# Designing a minibinder against a radical SAM protein

The binder covered a broad surface of a radical SAM protein, running from an exposed strand edge across neighbouring strands to nearby helices and a tryptophan-bearing loop. The starting design was an 84-residue minibinder with three helices, followed by a loop and a short strand.

Target sequence: MDGVKVSIKAYTDDIHRYYTGKSNKRVLKNFKRIYEEGIKLSTETVFIPGCVDVIEIRKIAEFISSVDENIPLRIDAYWPVSCDDWRAPTREEVLSAVKEARKYLNNVSFIAGDESTEGR

Starting binder: SREARVDALRREFREEVKEATKGVKDPAEAHRLQAEALERYSPALDALVVGGGPELSRKVERFLSYMENNIPRHHGPDDDIRVR

Predicted complex (target, then binder):
């Protein structure tokens, strides 16, 4: 066991509840506890245009950096199911979120949702 | 080839989820169907990479991780925390 990966679906609790149906309070609390115990952390989130968008990604990046700016973050393009009102982001939209997150974090990667460009 | 089979299974997974969620109105139900499909396809994808080399193994691992991260969790307080 070399570490723990934490998915932070949103920093704003109301957004997290809307997206996942549950509060993010325990995930955020456990994130800090895991770090304080010296366990290696990596993180991921999903970029959803109009929901978990660039402003929300900034909040996620700021939270992670308040713990340790060297904790990795991977930003994944939303992949819609047939019933969703949300769309997949463009590659350019994902890259805009990556750029914003890199203002706060040293290790940001991504999955743009096309297989030729996974995680540059 | 193993890579061609992996690509076919990834395509089949995507198509199955899109079809299964067609007409489903409740997002929680749609995401549950996606999670069920991922559980079915994961062992088949994992089996195909046995002996297939590090690039194919990494491709499958990344795909499964990506699809799993895309599913909102509606269960248990620690479902979004995974041991690596």
């Amino acid at each position: 066991m070399d570490g723990v990966k934490v998915s932070i679906k949103a920093y704003t609790d109301d957004i997290h509840r809307y997206y996942t149906g549950k509060s993010n309070k325990r995930v955020l609390k456990n994130f800090k506890r895991i770090y304080e115990e010296g366990i290696k952390l990596s993180t991921e989130t999903v970029f959803i245009p109009g929901c978990v968008d660039v402003i929300e990604i900034r909040k996620i990046a700021e939270f992670i950096s308040s713990v340790d700016e060297n904790i990795p973050l991977r930003i994944d393009a939303y992949w819609p199911v047939s019933c969703d009102d949300w769309r997949a982001p463009t590659r350019e939209e994902v890259l805009s979120a990556v750029k914003e997150a890199r203002k706060y974090l040293n290790n940001v990667s991504f999955i743009a949702g096309d297989e030729s460009t996974e995680g540059r | 080839s193993r890579e061609a089979r992996v690509d076919a299974l990834r395509r089949e997974f995507r198509e199955e989820v899109k079809e299964a969620t067609k007409g489903v109105k409740d997002p929680a139900e749609a995401h549950r169907l996606q999670a069920e499909a991922l559980e079915r396809y994961s062992p088949a994808l994992d089996a195909l990479v046995v002996g297939g080399g590090p690039e194919l193994s990494r491709k499958v691992e990344r795909f499964l991780s990506y699809m799993e991260n895309n599913i909102p969790r509606h269960h248990g307080p620690d479902d979004d925390i995974r041991v690596r």

All structures and binding outcomes here were computed, not measured. Each trial made two replacements in the current lead, the best design so far, so their separate effects could only be inferred.

## Trial 1: N70→Y/D80→E

Binder N70, in helix 3, hydrogen-bonded to the backbone of target A77 and W79, while loop residue D80 paired with the backbone of target S7. Predicted engagement fell sharply relative to the starting design. No reliable pose emerged; tyrosine may have been too bulky.

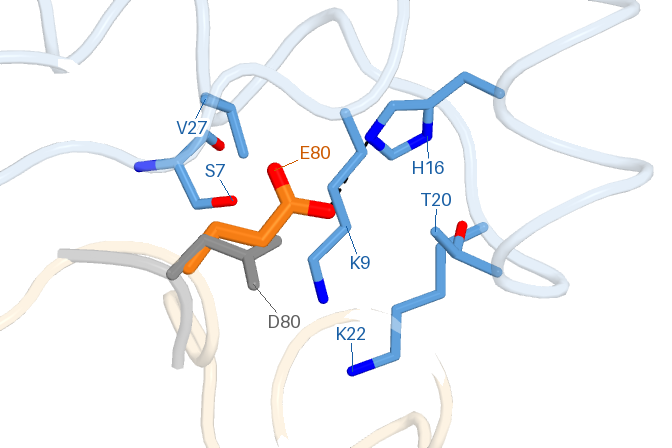
D80→E near target S7, K9 and V27, with the old side chain gray, the new one orange and target residues blue. Each close-up shows one of several predicted models, with close polar atoms joined by dashes; a bond that most other predictions lack is treated as absent in the text.

## Trial 2: D78→N/R82→E

Binder loop residue D78 grazed target R26 and N30, and strand residue R82 formed a salt bridge with target E44. The variant's modelled hold was looser. N78 hydrogen-bonded to target N30 and E82 bridged to target K5, perhaps a poor exchange for the original salt bridge.

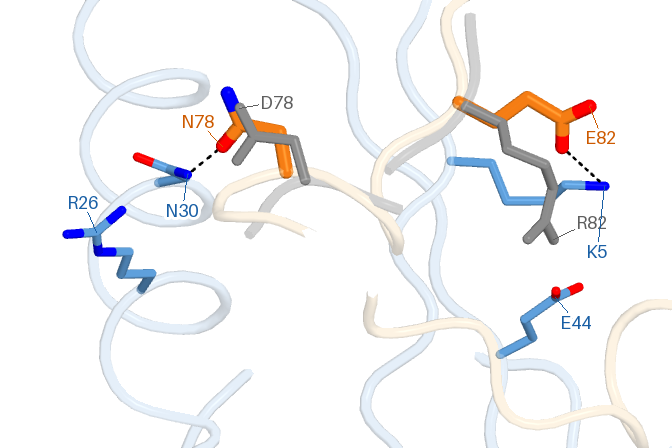
R82→E and D78→N with target K5, R26, N30 and E44.

## Trial 3: R62→V/M67→T

In binder helix 3, R62 touched target F110 and I111, and M67 lay against target W79. The binding outlook was likely neutral, and the starting design stayed. V62 met target I111 and S116, while T67 had no lasting contact, suggesting that neither long side chain was essential at this stage.

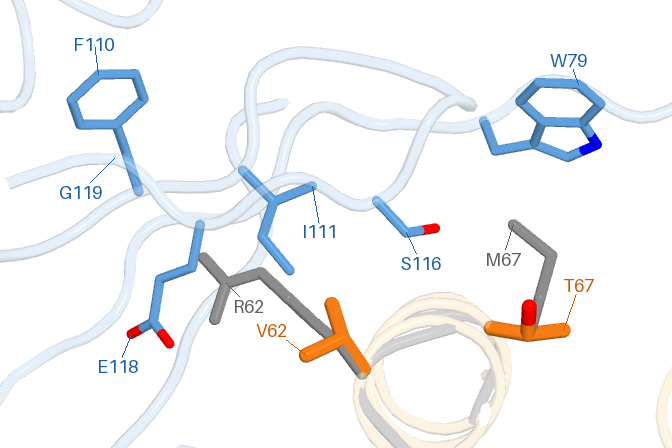
R62→V and M67→T with target W79, F110, I111 and S116.

## Trial 4: K18→P/N69→Q

Binder K18, in helix 1, contacted target W79, P80 and S82; N69, in helix 3, hydrogen-bonded to target S7, K9, T45 and D76. Predicted recognition was far poorer. The binder could not be placed reliably. Proline may have disrupted the helix, or glutamine the hydrogen-bond network.

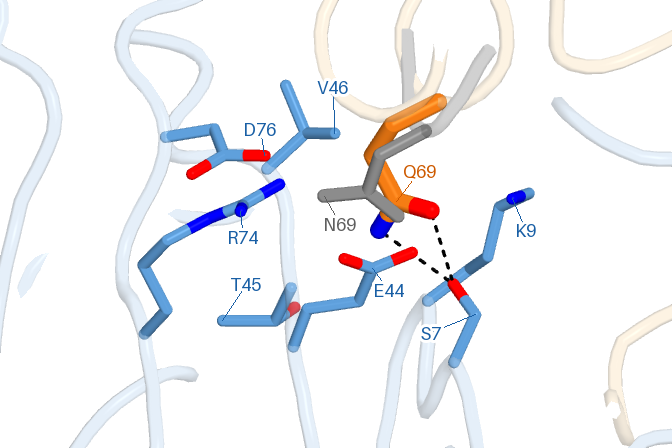
N69→Q among target S7, K9, E44, T45 and D76.

## Trial 5: Q34→E/Y66→M

Binder Q34, in helix 2, rested on target W79, and Y66, in helix 3, on target D76, A77, I111 and G113. Computed engagement improved, and this variant became the current lead.

E34 only brushed target V81 and S82, while M66 lay against target D76, W79 and I111. Binder P27 and H31 newly reached target G21 and Y19, respectively, although binder R62 lost contacts. Flexible methionine may have let the helices settle differently.

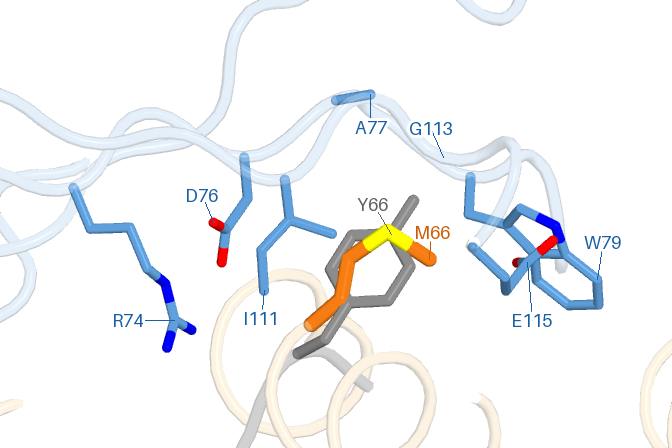
Y66→M with target D76, A77, W79 and I111.

## Trial 6: T21→V/P72→G

Binder T21, in helix 1, grazed target S82 and C83; loop residue P72 sat against target K9, Y19 and T20. Judged against the current lead, the predicted hold was far looser. V21 packed against target S82 and C83, but G72 made no stable contact, and binder H31 and N69 lost hydrogen bonds. Glycine probably removed both packing surface and loop rigidity.

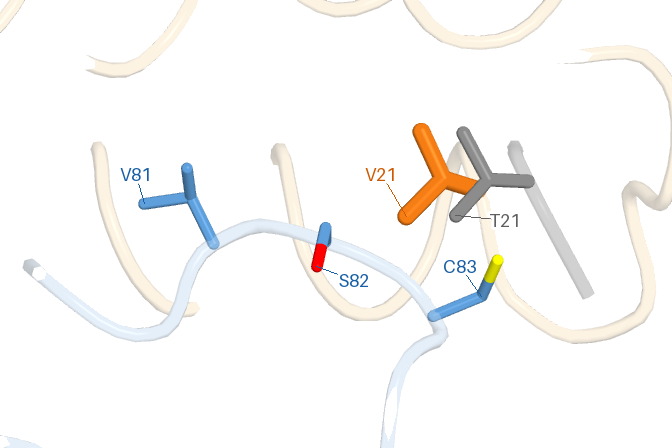
T21→V beside target V81, S82 and C83.

## Trial 7: A28→I/K59→R

Binder A28, in helix 2, had no consistent contact, and K59, in helix 3, just reached target E115. The predicted effect on binding was positive, and both replacements were kept. I28 covered target G21 and K22, R59 skimmed target S116 and T117, and binder H31 gained packing against target Y19. Isoleucine plausibly spanned a gap that alanine could not.

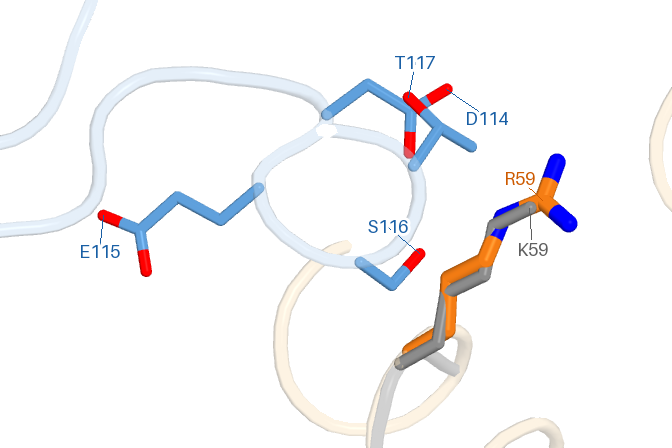
K59→R near target E115, S116 and T117.

## Trial 8: R10→E/R82→H

Binder R10, in helix 1, lightly touched target W79, while R82 bridged to target E44. Modelled recognition was poorer. E10 kept the light contact, and H82 kept backbone pairing with target K5 but lost the salt bridge. As in trial 2, that charge pair seemed to matter.

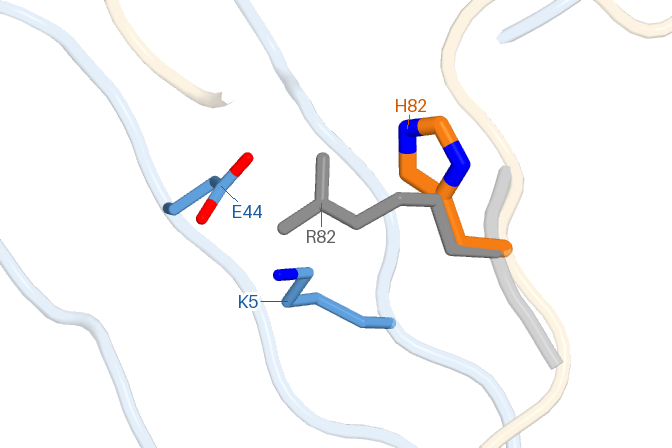
R82→H with target K5 and E44.

## Trial 9: I28→F/R58→K

Binder I28 lay on target G21 and K22, and R58, in helix 3, sat near the like charge of target R120. Predicted engagement was reduced. F28 kept the same partners and K58 had none, while binder P72, H74 and P77 lost contacts. The larger ring may have displaced the binder's loop.

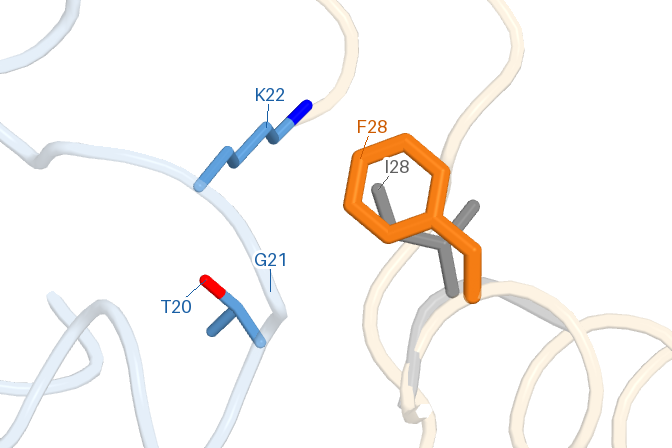
I28→F beside target T20, G21 and K22.

## Trial 10: R10→Q/I28→V

Binder R10 grazed target W79, and I28 covered target G21 and K22. The variant's computed hold was looser. Q10 hydrogen-bonded to the backbone of target S116 and V28 retained both partners, but binder F13 and H31 lost packing. Isoleucine may have offered a better size than valine or phenylalanine, though neither comparison isolated it.

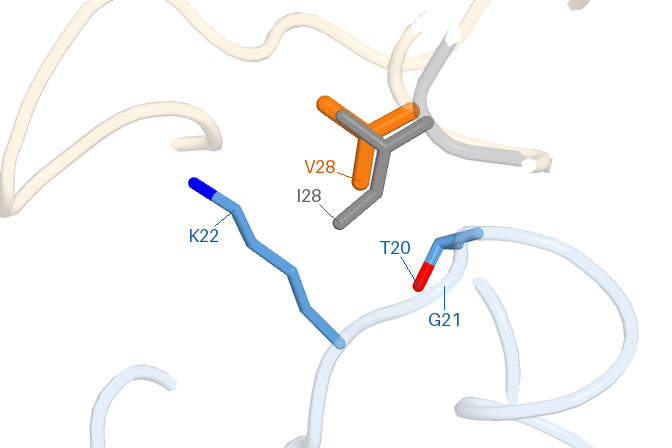
I28→V beside target T20, G21 and K22.

## Trial 11: R59→Y/D79→S

Binder R59 skimmed target S116 and T117, while loop residue D79 formed a salt bridge with target K22. The predicted binding outlook was strongly negative. Y59 packed against both its neighbours, but S79 disengaged, and binder P27, I28 and H31 lost packing. The salt bridge may have steadied this whole patch.

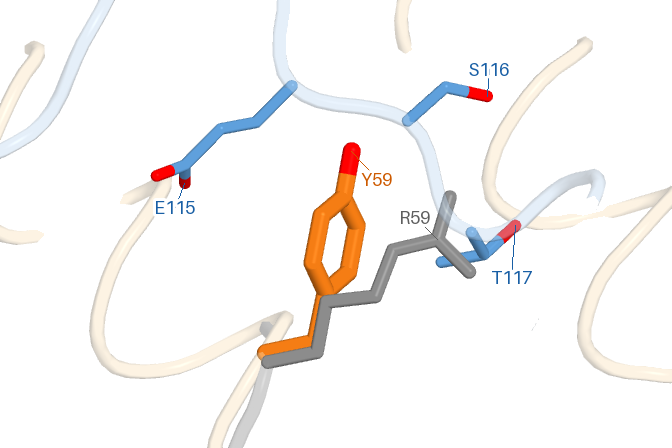
R59→Y near target E115, S116 and T117, with the old binder laid onto the new pose.

## Trial 12: N69→Q/R84→E

Binder N69 held its hydrogen-bond network, and strand residue R84 paired with target G3 near the like-charged target K5. Predicted recognition was much poorer. Q69 bonded to target S7, K9 and E44 but no longer to T45 or D76, and E84 gained a salt bridge to target K5. Glutamine's extra carbon probably misplaced the amide, outweighing the new charge pair.

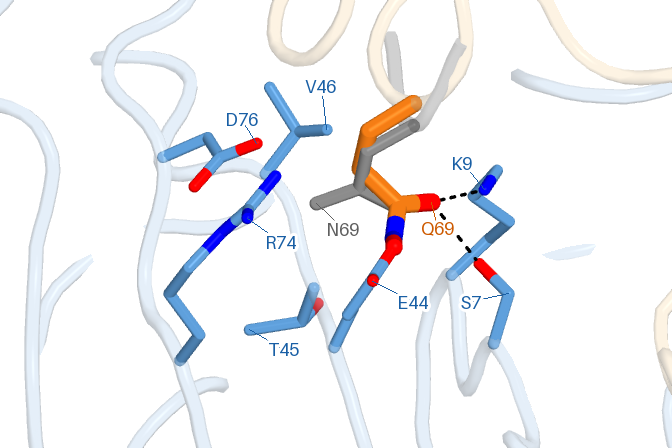
N69→Q with target S7, K9, E44, V46 and D76.

## Trial 13: R59→K/N69→A

Binder R59 made only glancing contacts, whereas N69 linked target S7, K9, T45 and D76. Computed engagement dropped steeply. No dependable pose was found. Because lysine had occupied binder position 59 in earlier leads, losing the amide was the likelier cause.

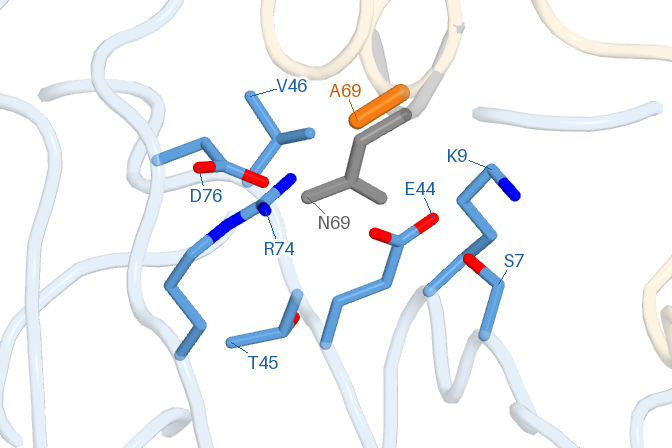
N69→A among target S7, K9, T45 and D76.

## Trial 14: P72→D/D79→E

In the binder's loop, P72 rested on target K9, Y19 and T20, and D79 bridged to target K22. The modelled hold was far looser. D72 only grazed target K9, E79 had no lasting partner, and binder P27 and I28 lost packing. Keeping the negative charge did not preserve the bridge, perhaps because the loop changed shape without proline.

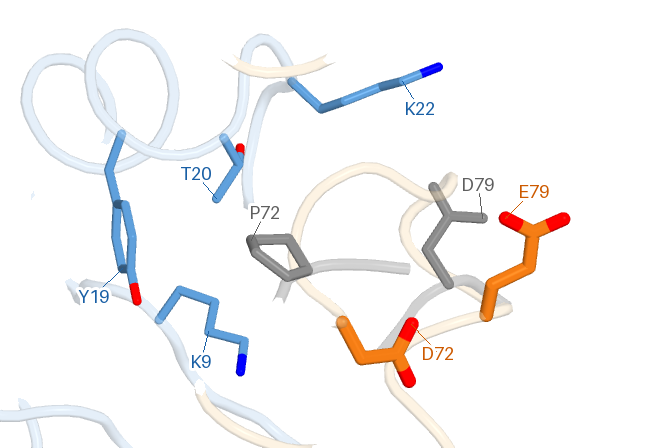
P72→D and D79→E with target K9, Y19, T20 and K22.

## Trial 15: V17→A/N70→Q

Binder V17, in helix 1, touched target V81; N70 hydrogen-bonded to target Y19, A77 and W79 and lay against Y78. The binding forecast was positive, and the variant became the current lead.

A17 still met target V81. Q70 lost the bond to target A77 but added packing against target V46 and W79. Binder K18 gained backbone pairing with target V81, although binder S65 and M66 lost contacts. Alanine may have let helix 1 sit closer, while glutamine reached further without tyrosine's bulk.

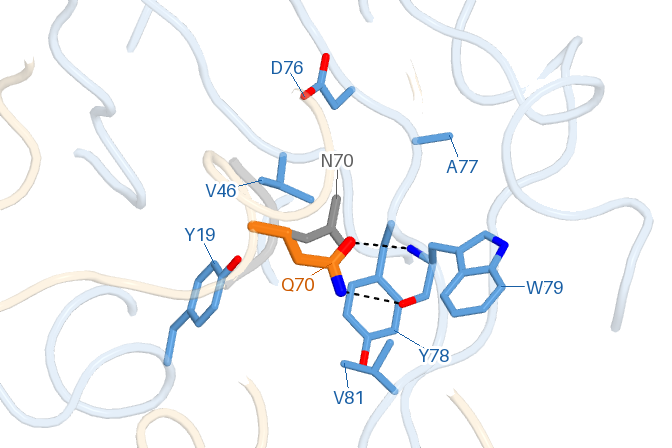
N70→Q with target Y19, V46, A77, Y78 and W79.

## Trial 16: F13→I/M67→S

Binder F13, in helix 1, packed against target W79 and V81, and binder M67 also touched that tryptophan. Predicted recognition was far poorer. The complex had no trustworthy pose. Threonine had been tolerated at position 67, pointing toward the lost aromatic ring, although that earlier trial involved a different residue and lead.

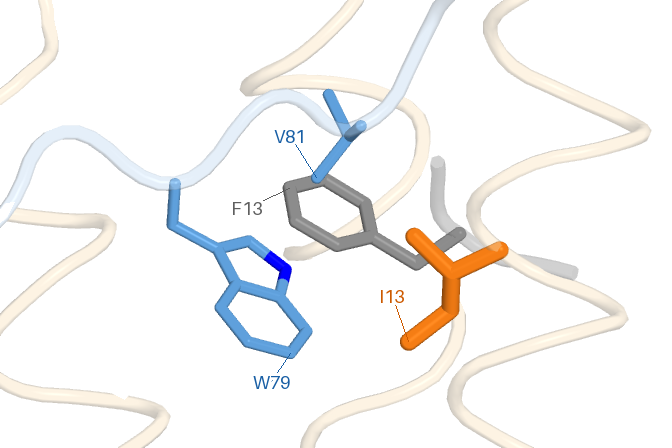
F13→I beside target W79 and V81.

## Trial 17: E34→S/D80→T

Binder E34 lay on target V81, while D80 paired with target S7 and formed a salt bridge with target K9. Modelled engagement was greatly reduced. S34 added a bond to the backbone of target V81; T80 kept the pairing but lost the bridge. Binder R10 and R14 also lost contacts, so both the missing charge and a shifted helix may have contributed.

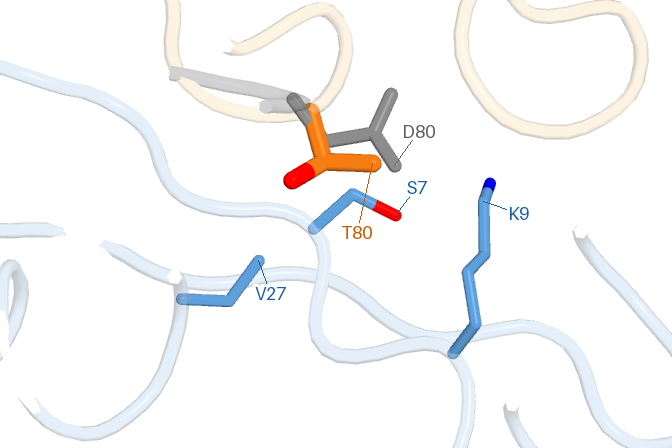
D80→T with target S7, K9 and V27.

## Trial 18: T21→W/N69→Y

Binder T21 contacted target S82 and C83, and N69 bonded to target S7, K9, T45 and D76. The predicted hold was much looser than the current lead's. No convincing pose resulted. Tyrosine probably could not reproduce asparagine's compact network, and tryptophan may have added crowding.

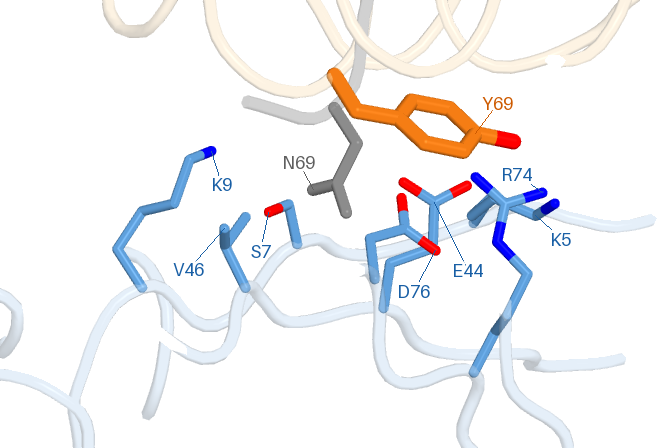
N69→Y near target S7, K9, E44 and D76, with the variant laid onto the earlier design's pose.

## Trial 19: K18→Y/R84→Y

Binder K18 lay along target P80, V81 and S82, and R84 paired with the backbone of target G3. The expected effect on binding was strongly negative. Y84 added contacts with target D2 and K5, but Y18 retained only target S82, and binder R10, F13 and A17 lost packing. The ring at position 18 may have unseated helix 1.

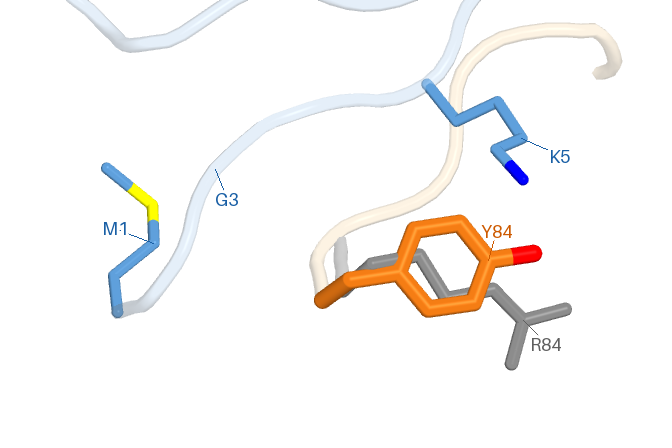
R84→Y near target M1, G3 and K5.

## The final design

The best design came from trial 15 and carried V17→A/A28→I/Q34→E/K59→R/Y66→M/N70→Q. It was predicted to bind far better than the start, with a confidently modelled interface.

Final binder: SREARVDALRREFREEAKEATKGVKDPIEAHRLEAEALERYSPALDALVVGGGPELSRRVERFLSMMENQIPRHHGPDDDIRVR

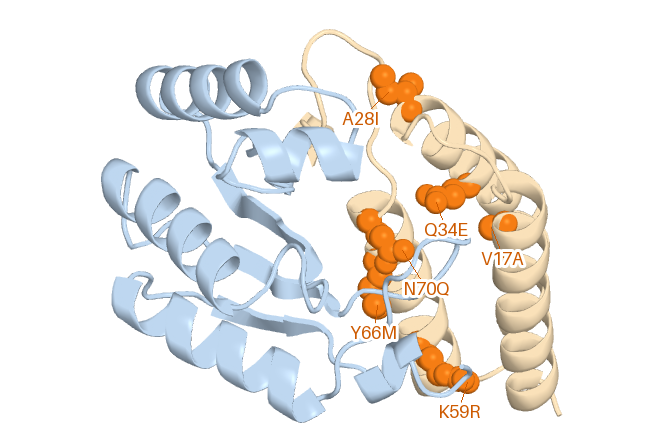
The final complex, with the target pale blue, the binder pale orange and side chains that differ from the start as orange spheres.

## What this target wanted from a binder

The predictions most consistently favored asparagine at binder position 69, whose short amide fitted among target S7, T45 and D76. Around target W79 and V81, they favored aromatic F13, small A17, long K18 and the amide of Q70. Flexible M66 against target I111 and branched I28 over target G21 and K22 also belonged to favored pairs, though no replacement was tested alone.

In the binder's loop and strand, the predictions favored rigid P72, backbone pairing along the target's strand edge, and three charge pairs seen in the leads: binder D79, D80 and R82 with target K22, K9 and E44, respectively. They disfavored variants that broke those pairs, resized position 69, or put aromatic rings at 18, 28 or 70. A new local contact often failed to compensate when established contacts were lost elsewhere.